# Mutations in a minibinder against a DUF1844 domain-containing protein

The target is a DUF1844 domain-containing protein from Actinomycetota.

Target sequence: MSNTPDPENSRTNKTNEAGQEKLAELDRLRNEILSSSPEIVIANHCFGLFELAAIYLSDSPPRLRDATLAIDALAGLAGSIKGRLGEYELEILDGISQLRLAFVQMSTLSTETAKTD

Starting binder sequence: NNEEIEALLLLVIFLALLRKFGMNPRNIAVTFQKFHRYLRHHHHKGKHFDPEEFEEEFEKILEENMPDELDEETIEEIMEAFREKLEEFVASQ

This is the structural model for those sequences.
Amino acid sequence: MSNTPDPENSRTNKTNEAGQEKLAELDRLRNEILSSSPEIVIANHCFGLFELAAIYLSDSPPRLRDATLAIDALAGLAGSIKGRLGEYELEILDGISQLRLAFVQMSTLSTETAKTD
Amino acid sequence: NNEEIEALLLLVIFLALLRKFGMNPRNIAVTFQKFHRYLRHHHHKGKHFDPEEFEEEFEKILEENMPDELDEETIEEIMEAFREKLEEFVASQ
């Protein structure tokens, strides 16, 4: 009875086992994404851009140029697929309007601060 | 004090916490929609910022939309984290 693995066989088994665990992890991640409709997955990417824009607007001082990039990216994404985002489309469009209003307000505050200096 | 920035920051905190606790995309979308609508209605009616009211609504949304996916302990952890971020936000005002 020979149960002593040679170095090459042991190294191969360890690599295969780690590779199988990584493939299983990737398969679980893939299945988790596919369990949601593409509209919901894409809406979540829009939420990410919404967060990014809001973070830039809320910084001290506000990062207005960076916020514009995030807002334009979000608006371009939503606009290019308008009518195809489903249930959450109106929420995303309302969020874009909210971000643009906030941008104007933060731009006004920056101008007022500069005048007083 | 810009009420639009306050609402945006509450949504950012909200989304960051949902992701930190590993909520799936459907749960994030439902919860975002409900909390975003709540904040928009609150702002349009001219109500003052009240952290305790926002905490109660956030908890209500979590409990009503994910009762079988989140146990009470997990909800309490999310709410504690939300409360901490709200306190920091209020202190920065």

All structures and binding effects described here are computed, not measured, and remain predictions however plausible they seem.

## Leu11→Trp and Ala29→Phe

Introducing Leu11→Trp and Ala29→Phe is predicted to diminish binding sharply, so the starting design is retained. Leu11, in binder helix 1, originally rests against target Phe50, and Ala29, in helix 2, against target Phe47 and Tyr88. The variant cannot be placed reliably on the target, possibly because one or both rings are too bulky.

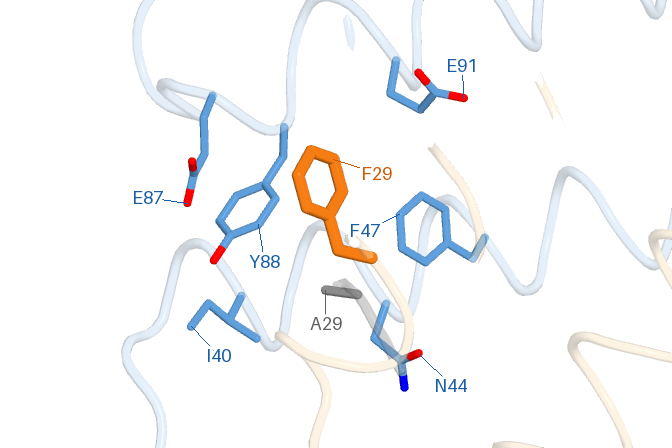
Ala29→Phe, with the old side chain gray, the new one orange and target residues, including Phe47 and Tyr88, blue. Throughout, dashed lines are the polar contacts of just the one model drawn; some don't hold up in repeat predictions, and the text doesn't count them.

## Pro25→Tyr and Ile75→Phe

The variant with Pro25→Tyr and Ile75→Phe is expected to enhance affinity and becomes the best design so far. In helix 2, Tyr25 preserves proline's backbone hydrogen bond to target Asn44 and adds packing against target Glu32, Ile33, Val41 and Asn44. Position 75, in helix 4, has no lasting target contact with either side chain. The surface covered by tyrosine is the likelier explanation, although the mutations are not tested separately.

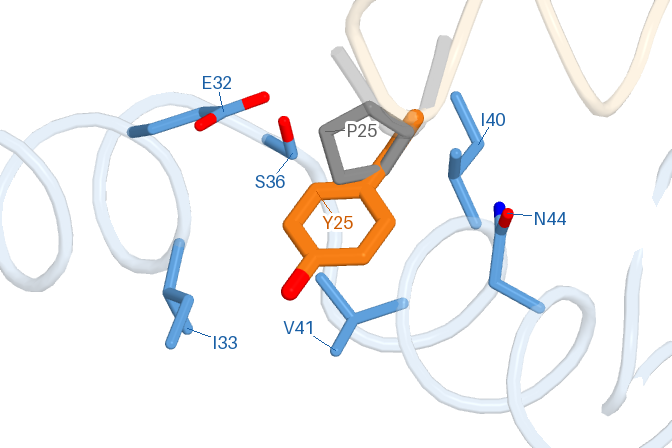
Pro25→Tyr beside target Glu32, Ile33, Val41 and Asn44.

## Leu8→Gln and Ile28→Val

Together, Leu8→Gln and Ile28→Val are expected to reduce affinity greatly, and neither is kept. Leu8, in helix 1, lies against target Phe50, Gln98 and Leu99, whereas glutamine only grazes Gln98. Val28 retains isoleucine's partners, target Asn44 and Phe47, while binder Val12 loses target Ile55. A polar amide probably suits the largely hydrophobic site around position 8 poorly.

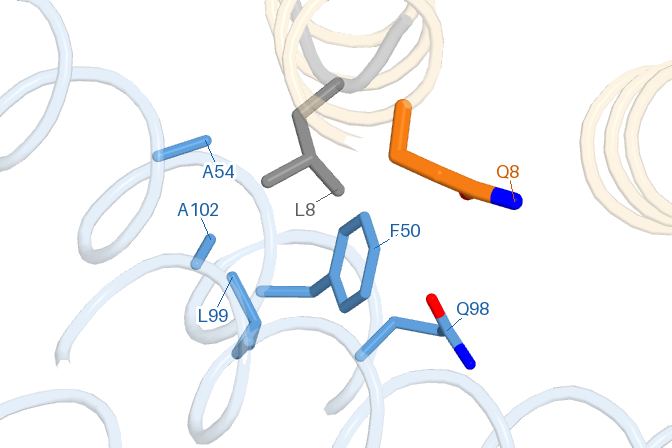
Leu8→Gln among target Phe50, Gln98 and Leu99.

## Leu15→Val and Phe32→Met

Leu15→Val with Phe32→Met is predicted to diminish binding markedly and is set aside. Binder position 15 still touches target Glu51. In helix 2, Met32 keeps target Phe47 and Phe50 but loses the ring's contact with target Glu91. A flexible chain may fill this aromatic site less well, and new contacts from binder Arg19 and Asn24 do not offset the pair's cost.

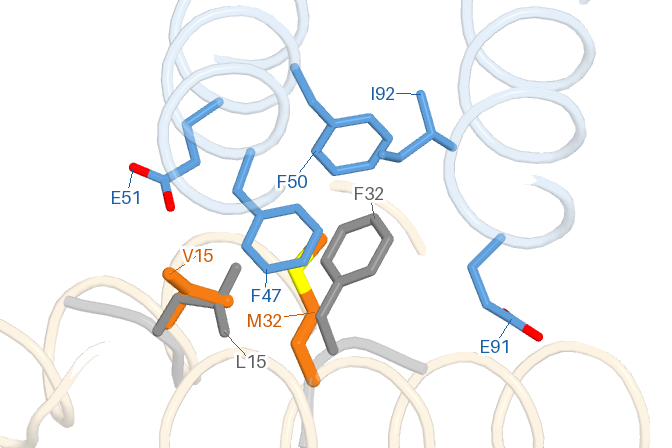
Phe32→Met and Leu15→Val with target Phe47, Phe50, Glu51 and Glu91.

## Tyr25→Arg and Val30→Gly

With Tyr25→Arg and Val30→Gly, predicted affinity falls far below that of the best design so far. Arg25 holds on to target Val41 and Asn44 but gives up target Glu32 and Ile33, suggesting that it covers this patch less well than a ring. Binder Ile28 and Gln33 also lose packing. Gly30, like valine, only brushes target Tyr88, but it may destabilize helix 2.

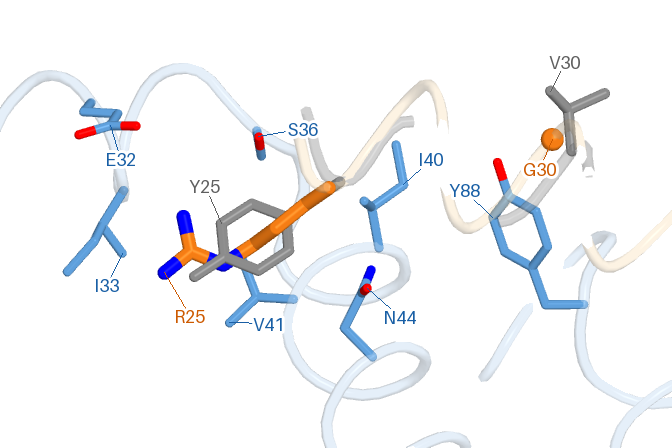
Tyr25→Arg and Val30→Gly near target Glu32, Ile33, Val41, Asn44 and Tyr88.

## Tyr25→Glu and Ala29→Trp

Pairing Tyr25→Glu with Ala29→Trp is expected to reduce affinity severely, so both are discarded. No dependable binding arrangement emerges from which to read new contacts. Glutamate would bring negative charge near target Glu32, and tryptophan may not fit where alanine meets target Phe47 and Tyr88.

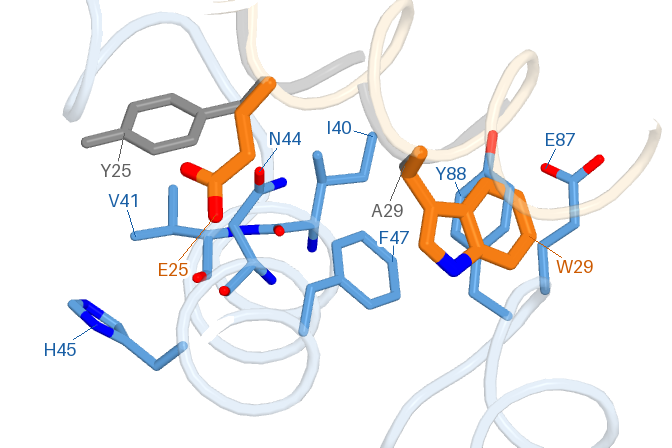
Tyr25→Glu and Ala29→Trp laid onto the earlier design's pose, with target Val41, Asn44, Phe47 and Tyr88.

## Glu4→Ser and Val12→Asn

The helix 1 mutations Glu4→Ser and Val12→Asn are predicted to diminish binding and are not adopted. Serine loses glutamate's hydrogen bond to target Gln98 and only skims target Ala102 and Gln105. Asn12 gains a hydrogen bond to the backbone of target Glu51 but forfeits valine's packing against target Ile55. The new bond may not repay the cost of burying a polar group.

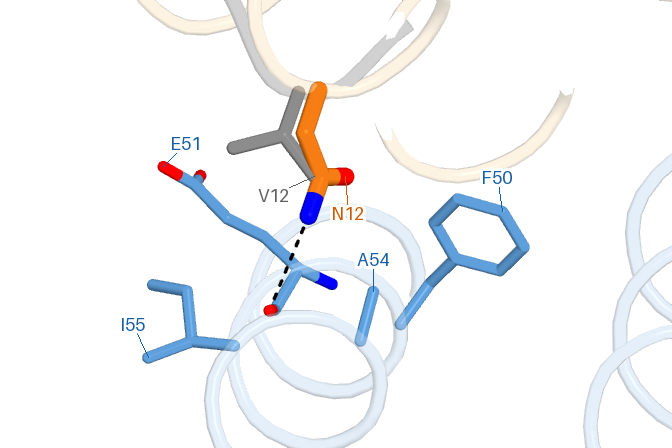
Val12→Asn next to target Glu51 and Ile55.

## Ile28→Leu and Arg40→Tyr

In helix 2, Ile28→Leu and Arg40→Tyr are expected to reduce affinity, leaving the best design so far unchanged. Leu28 touches target Asn44 but no longer target Phe47. Arg40 forms a salt bridge with target Asp94 and lies against target Gln98; uncharged tyrosine loses the bridge and scarcely reaches Gln98. Either loss could account for the result.

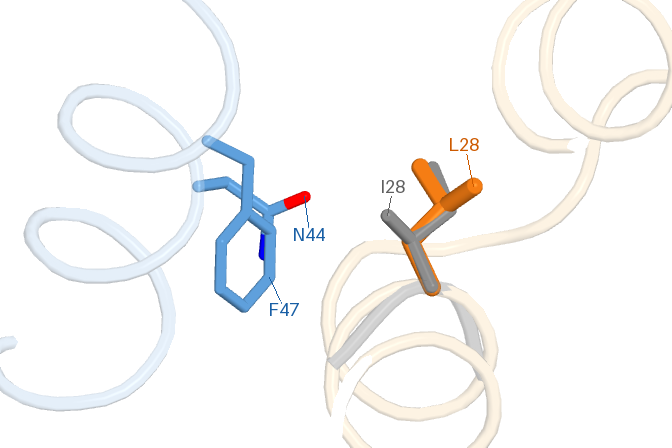
Ile28→Leu with target Asn44 and Phe47.

## Gln33→Lys and His36→Ser

Combining Gln33→Lys and His36→Ser is predicted to boost binding, and both helix 2 mutations are carried forward. Lys33 maintains glutamine's packing against target Tyr88 and Glu91 and adds a salt bridge to target Glu87. Binder Ser36 gives up histidine's hydrogen bond to target Glu91 and its contact with target Asp94, making only a glancing contact with Glu91. The added positive charge on this acidic surface plausibly outweighs those losses.

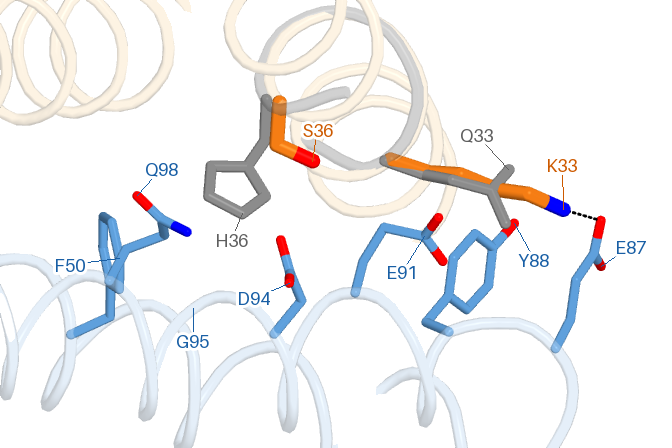
Gln33→Lys and His36→Ser opposite target Glu87, Tyr88, Glu91 and Asp94.

## Arg19→Gln and Arg40→Ile

The variant bearing Arg19→Gln and Arg40→Ile is expected to have greatly reduced affinity and is dropped. In helix 1, Gln19 replaces a salt bridge to target Glu51 with a hydrogen bond. Binder Ile40 still touches target Asp94 but cannot pair with its charge. The combined loss suggests that these acidic residues favor positively charged partners.

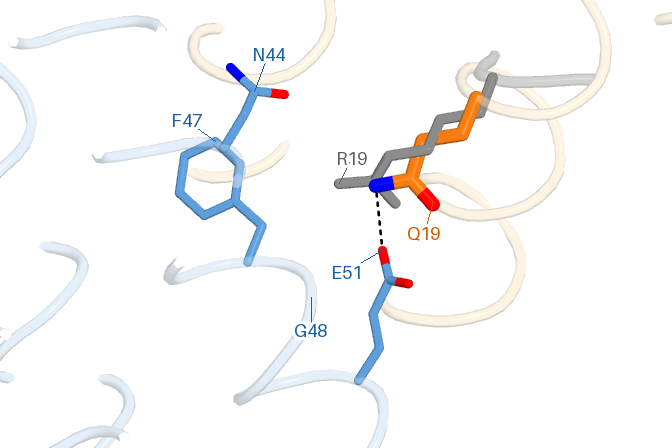
Arg19→Gln near target Asn44, Phe47 and Glu51.

## Leu8→Tyr and Leu15→Trp

Leu8→Tyr and Leu15→Trp are predicted to diminish binding sharply, so the leucines stay. Tyr8 meets target Gln98 instead of Phe50 and Leu99, while Trp15 leaves target Glu51 and only grazes target Phe47. The binder shifts, and its Glu4, Ile5 and Leu9 lose packing. The larger rings probably keep helix 1 from seating closely.

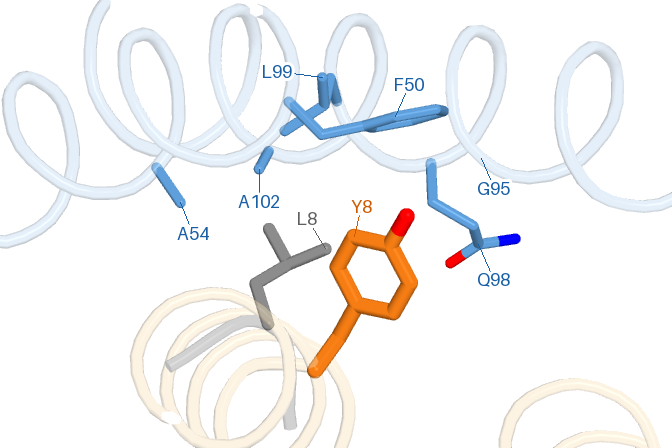
Leu8→Tyr among target Phe50, Gln98 and Leu99.

## Val12→Ala and Arg40→Lys

Making Val12→Ala alongside Arg40→Lys is expected to reduce affinity, and neither is retained. Ala12 touches target Glu51 but seems too short to reach target Ile55. Lys40 preserves the salt bridge to target Asp94 without arginine's packing, and binder Glu4 loses target Leu101. Lost packing thus appears costly even when charge is conserved.

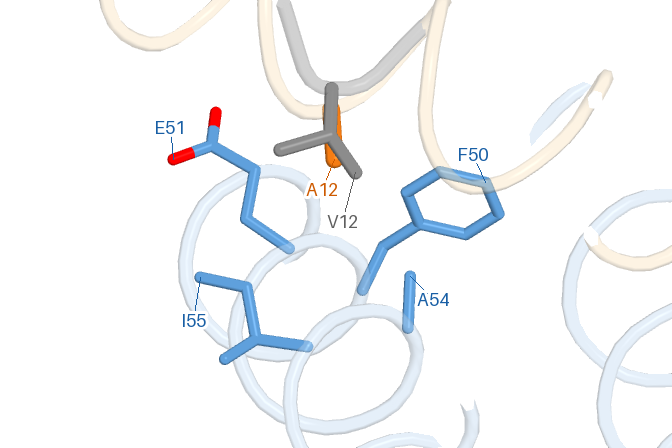
Val12→Ala beside target Glu51, Ala54 and Ile55.

## Glu4→Ser and Phe32→Tyr

Glu4→Ser plus Phe32→Tyr is predicted to leave binding about the same, and the best design so far stands. Tyr32 reproduces phenylalanine's packing against target Phe47, Phe50, Glu91 and Ile92, adding a hydrogen bond to the Glu91 backbone. Ser4 trades contact with target Leu101 for a hydrogen bond to target Gln105, as binder Asn2 loses its own. Both mutations appear tolerated, although opposing effects could cancel.

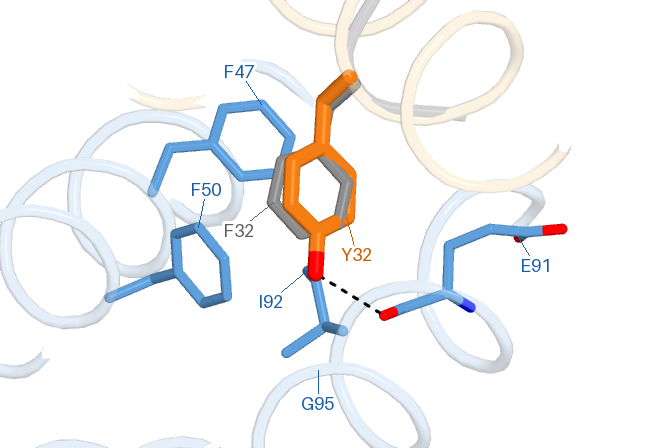
Phe32→Tyr with target Phe47, Phe50, Glu91 and Ile92.

## Phe32→Trp and Lys33→Ile

The pair Phe32→Trp and Lys33→Ile is expected to reduce affinity greatly and is not kept. Trp32 retains target Phe47 and Glu91 but loses Phe50 and Ile92, perhaps because the fused ring cannot settle into the same space. Binder Ile33 still lies against target Tyr88 and Glu91, but the salt bridge to target Glu87 is gone.

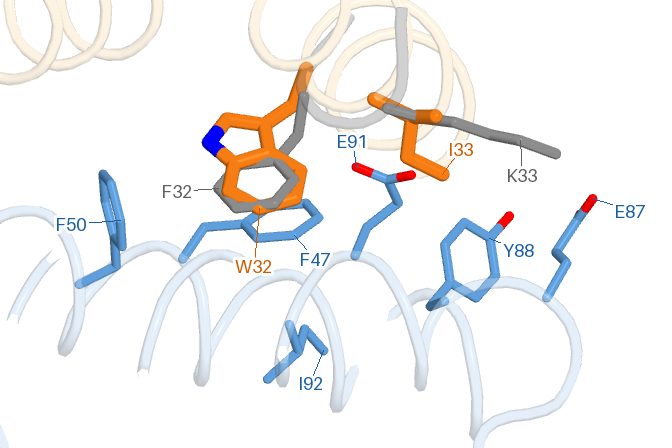
Phe32→Trp and Lys33→Ile near target Phe47, Phe50, Glu87 and Tyr88.

## Leu9→Pro and Ala29→Asn

With Leu9→Pro and Ala29→Asn, binding is predicted to diminish steeply, and the variant is set aside. Pro9 loses leucine's contact with target Ser58 and probably distorts helix 1; nearby, binder Asn2 and Ile5 also lose contacts. Asn29 keeps alanine's packing and adds hydrogen bonds to target Asn44 and the backbone of target Ile40, while binder Tyr25 loses its backbone bond to Asn44. Asparagine's own effect cannot be separated from proline's.

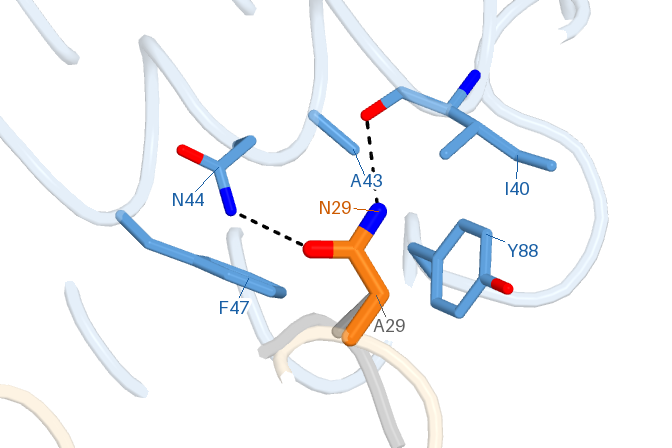
Ala29→Asn amid target Ile40, Asn44, Phe47 and Tyr88.

## Ile5→Leu and His42→Val

Together, Ile5→Leu and His42→Val are expected to enhance affinity, and both are kept. Leu5, in helix 1, meets target Leu57, Ser58 and Met106 as isoleucine does, while binder Leu9 gains target Ala54. Position 42, in helix 2, makes no persistent target contact before or after. Helix 1 may sit more snugly, but the contacts do not clearly explain the gain.

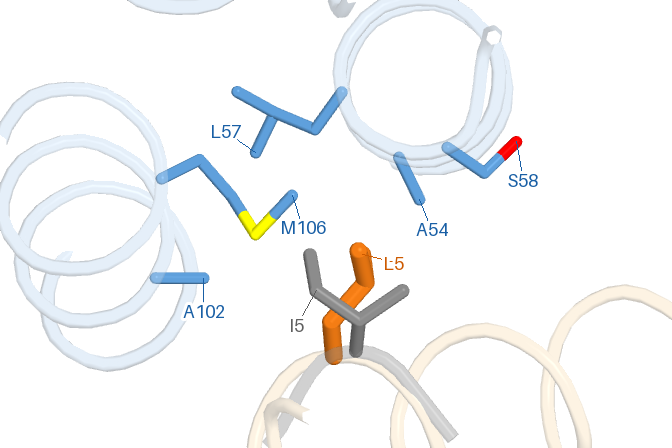
Ile5→Leu beside target Leu57, Ser58 and Met106.

## What the predictions favor

The best design overall carries Ile5→Leu, Pro25→Tyr, Gln33→Lys, His36→Ser, His42→Val and Ile75→Phe. Its interface is modelled with confidence, and it is predicted to bind far better than the starting design.

Final binder sequence: NNEELEALLLLVIFLALLRKFGMNYRNIAVTFKKFSRYLRHVHHKGKHFDPEEFEEEFEKILEENMPDELDEETFEEIMEAFREKLEEFVASQ

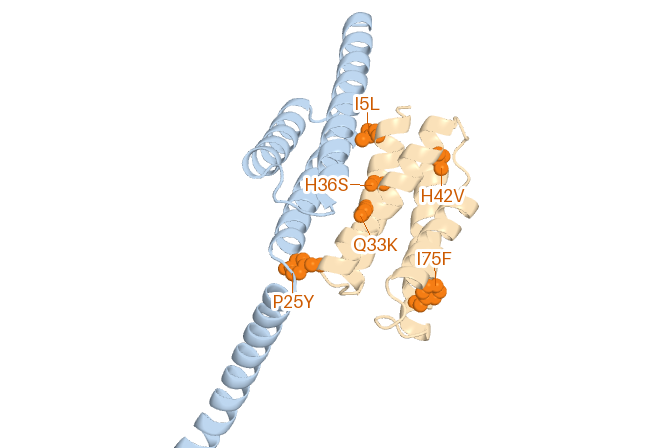
The final complex, with the target pale blue, the binder pale orange and side chains that differ from the start as orange spheres.

Because mutations come in pairs, preferences at single positions are inferences. Along binder helix 1, the predictions favor medium-sized aliphatic side chains: leucine at 5, 8, 9, 11 and 15 and valine at 12, covering the target surface around Phe50, Ile55, Leu57 and Leu99. In helix 2, they favor tyrosine at 25 over target Ile33 and Val41. Around target Phe47, they favor isoleucine at 28, a small residue at 29, and phenylalanine or tyrosine at 32.

Positive charges complete the modelled interface, with binder Arg19, Lys33, Arg37 and Arg40 pairing with target Glu51, Glu87, Glu91 and Asp94, respectively, although Arg37 is never varied. The predictions argue against removing the other three charges, placing polar residues at 8 or 12, shortening Val12, crowding positions 8, 11, 15 or 29 with aromatic rings, using methionine or tryptophan at 32, and putting proline or glycine in the middle of the binding helices.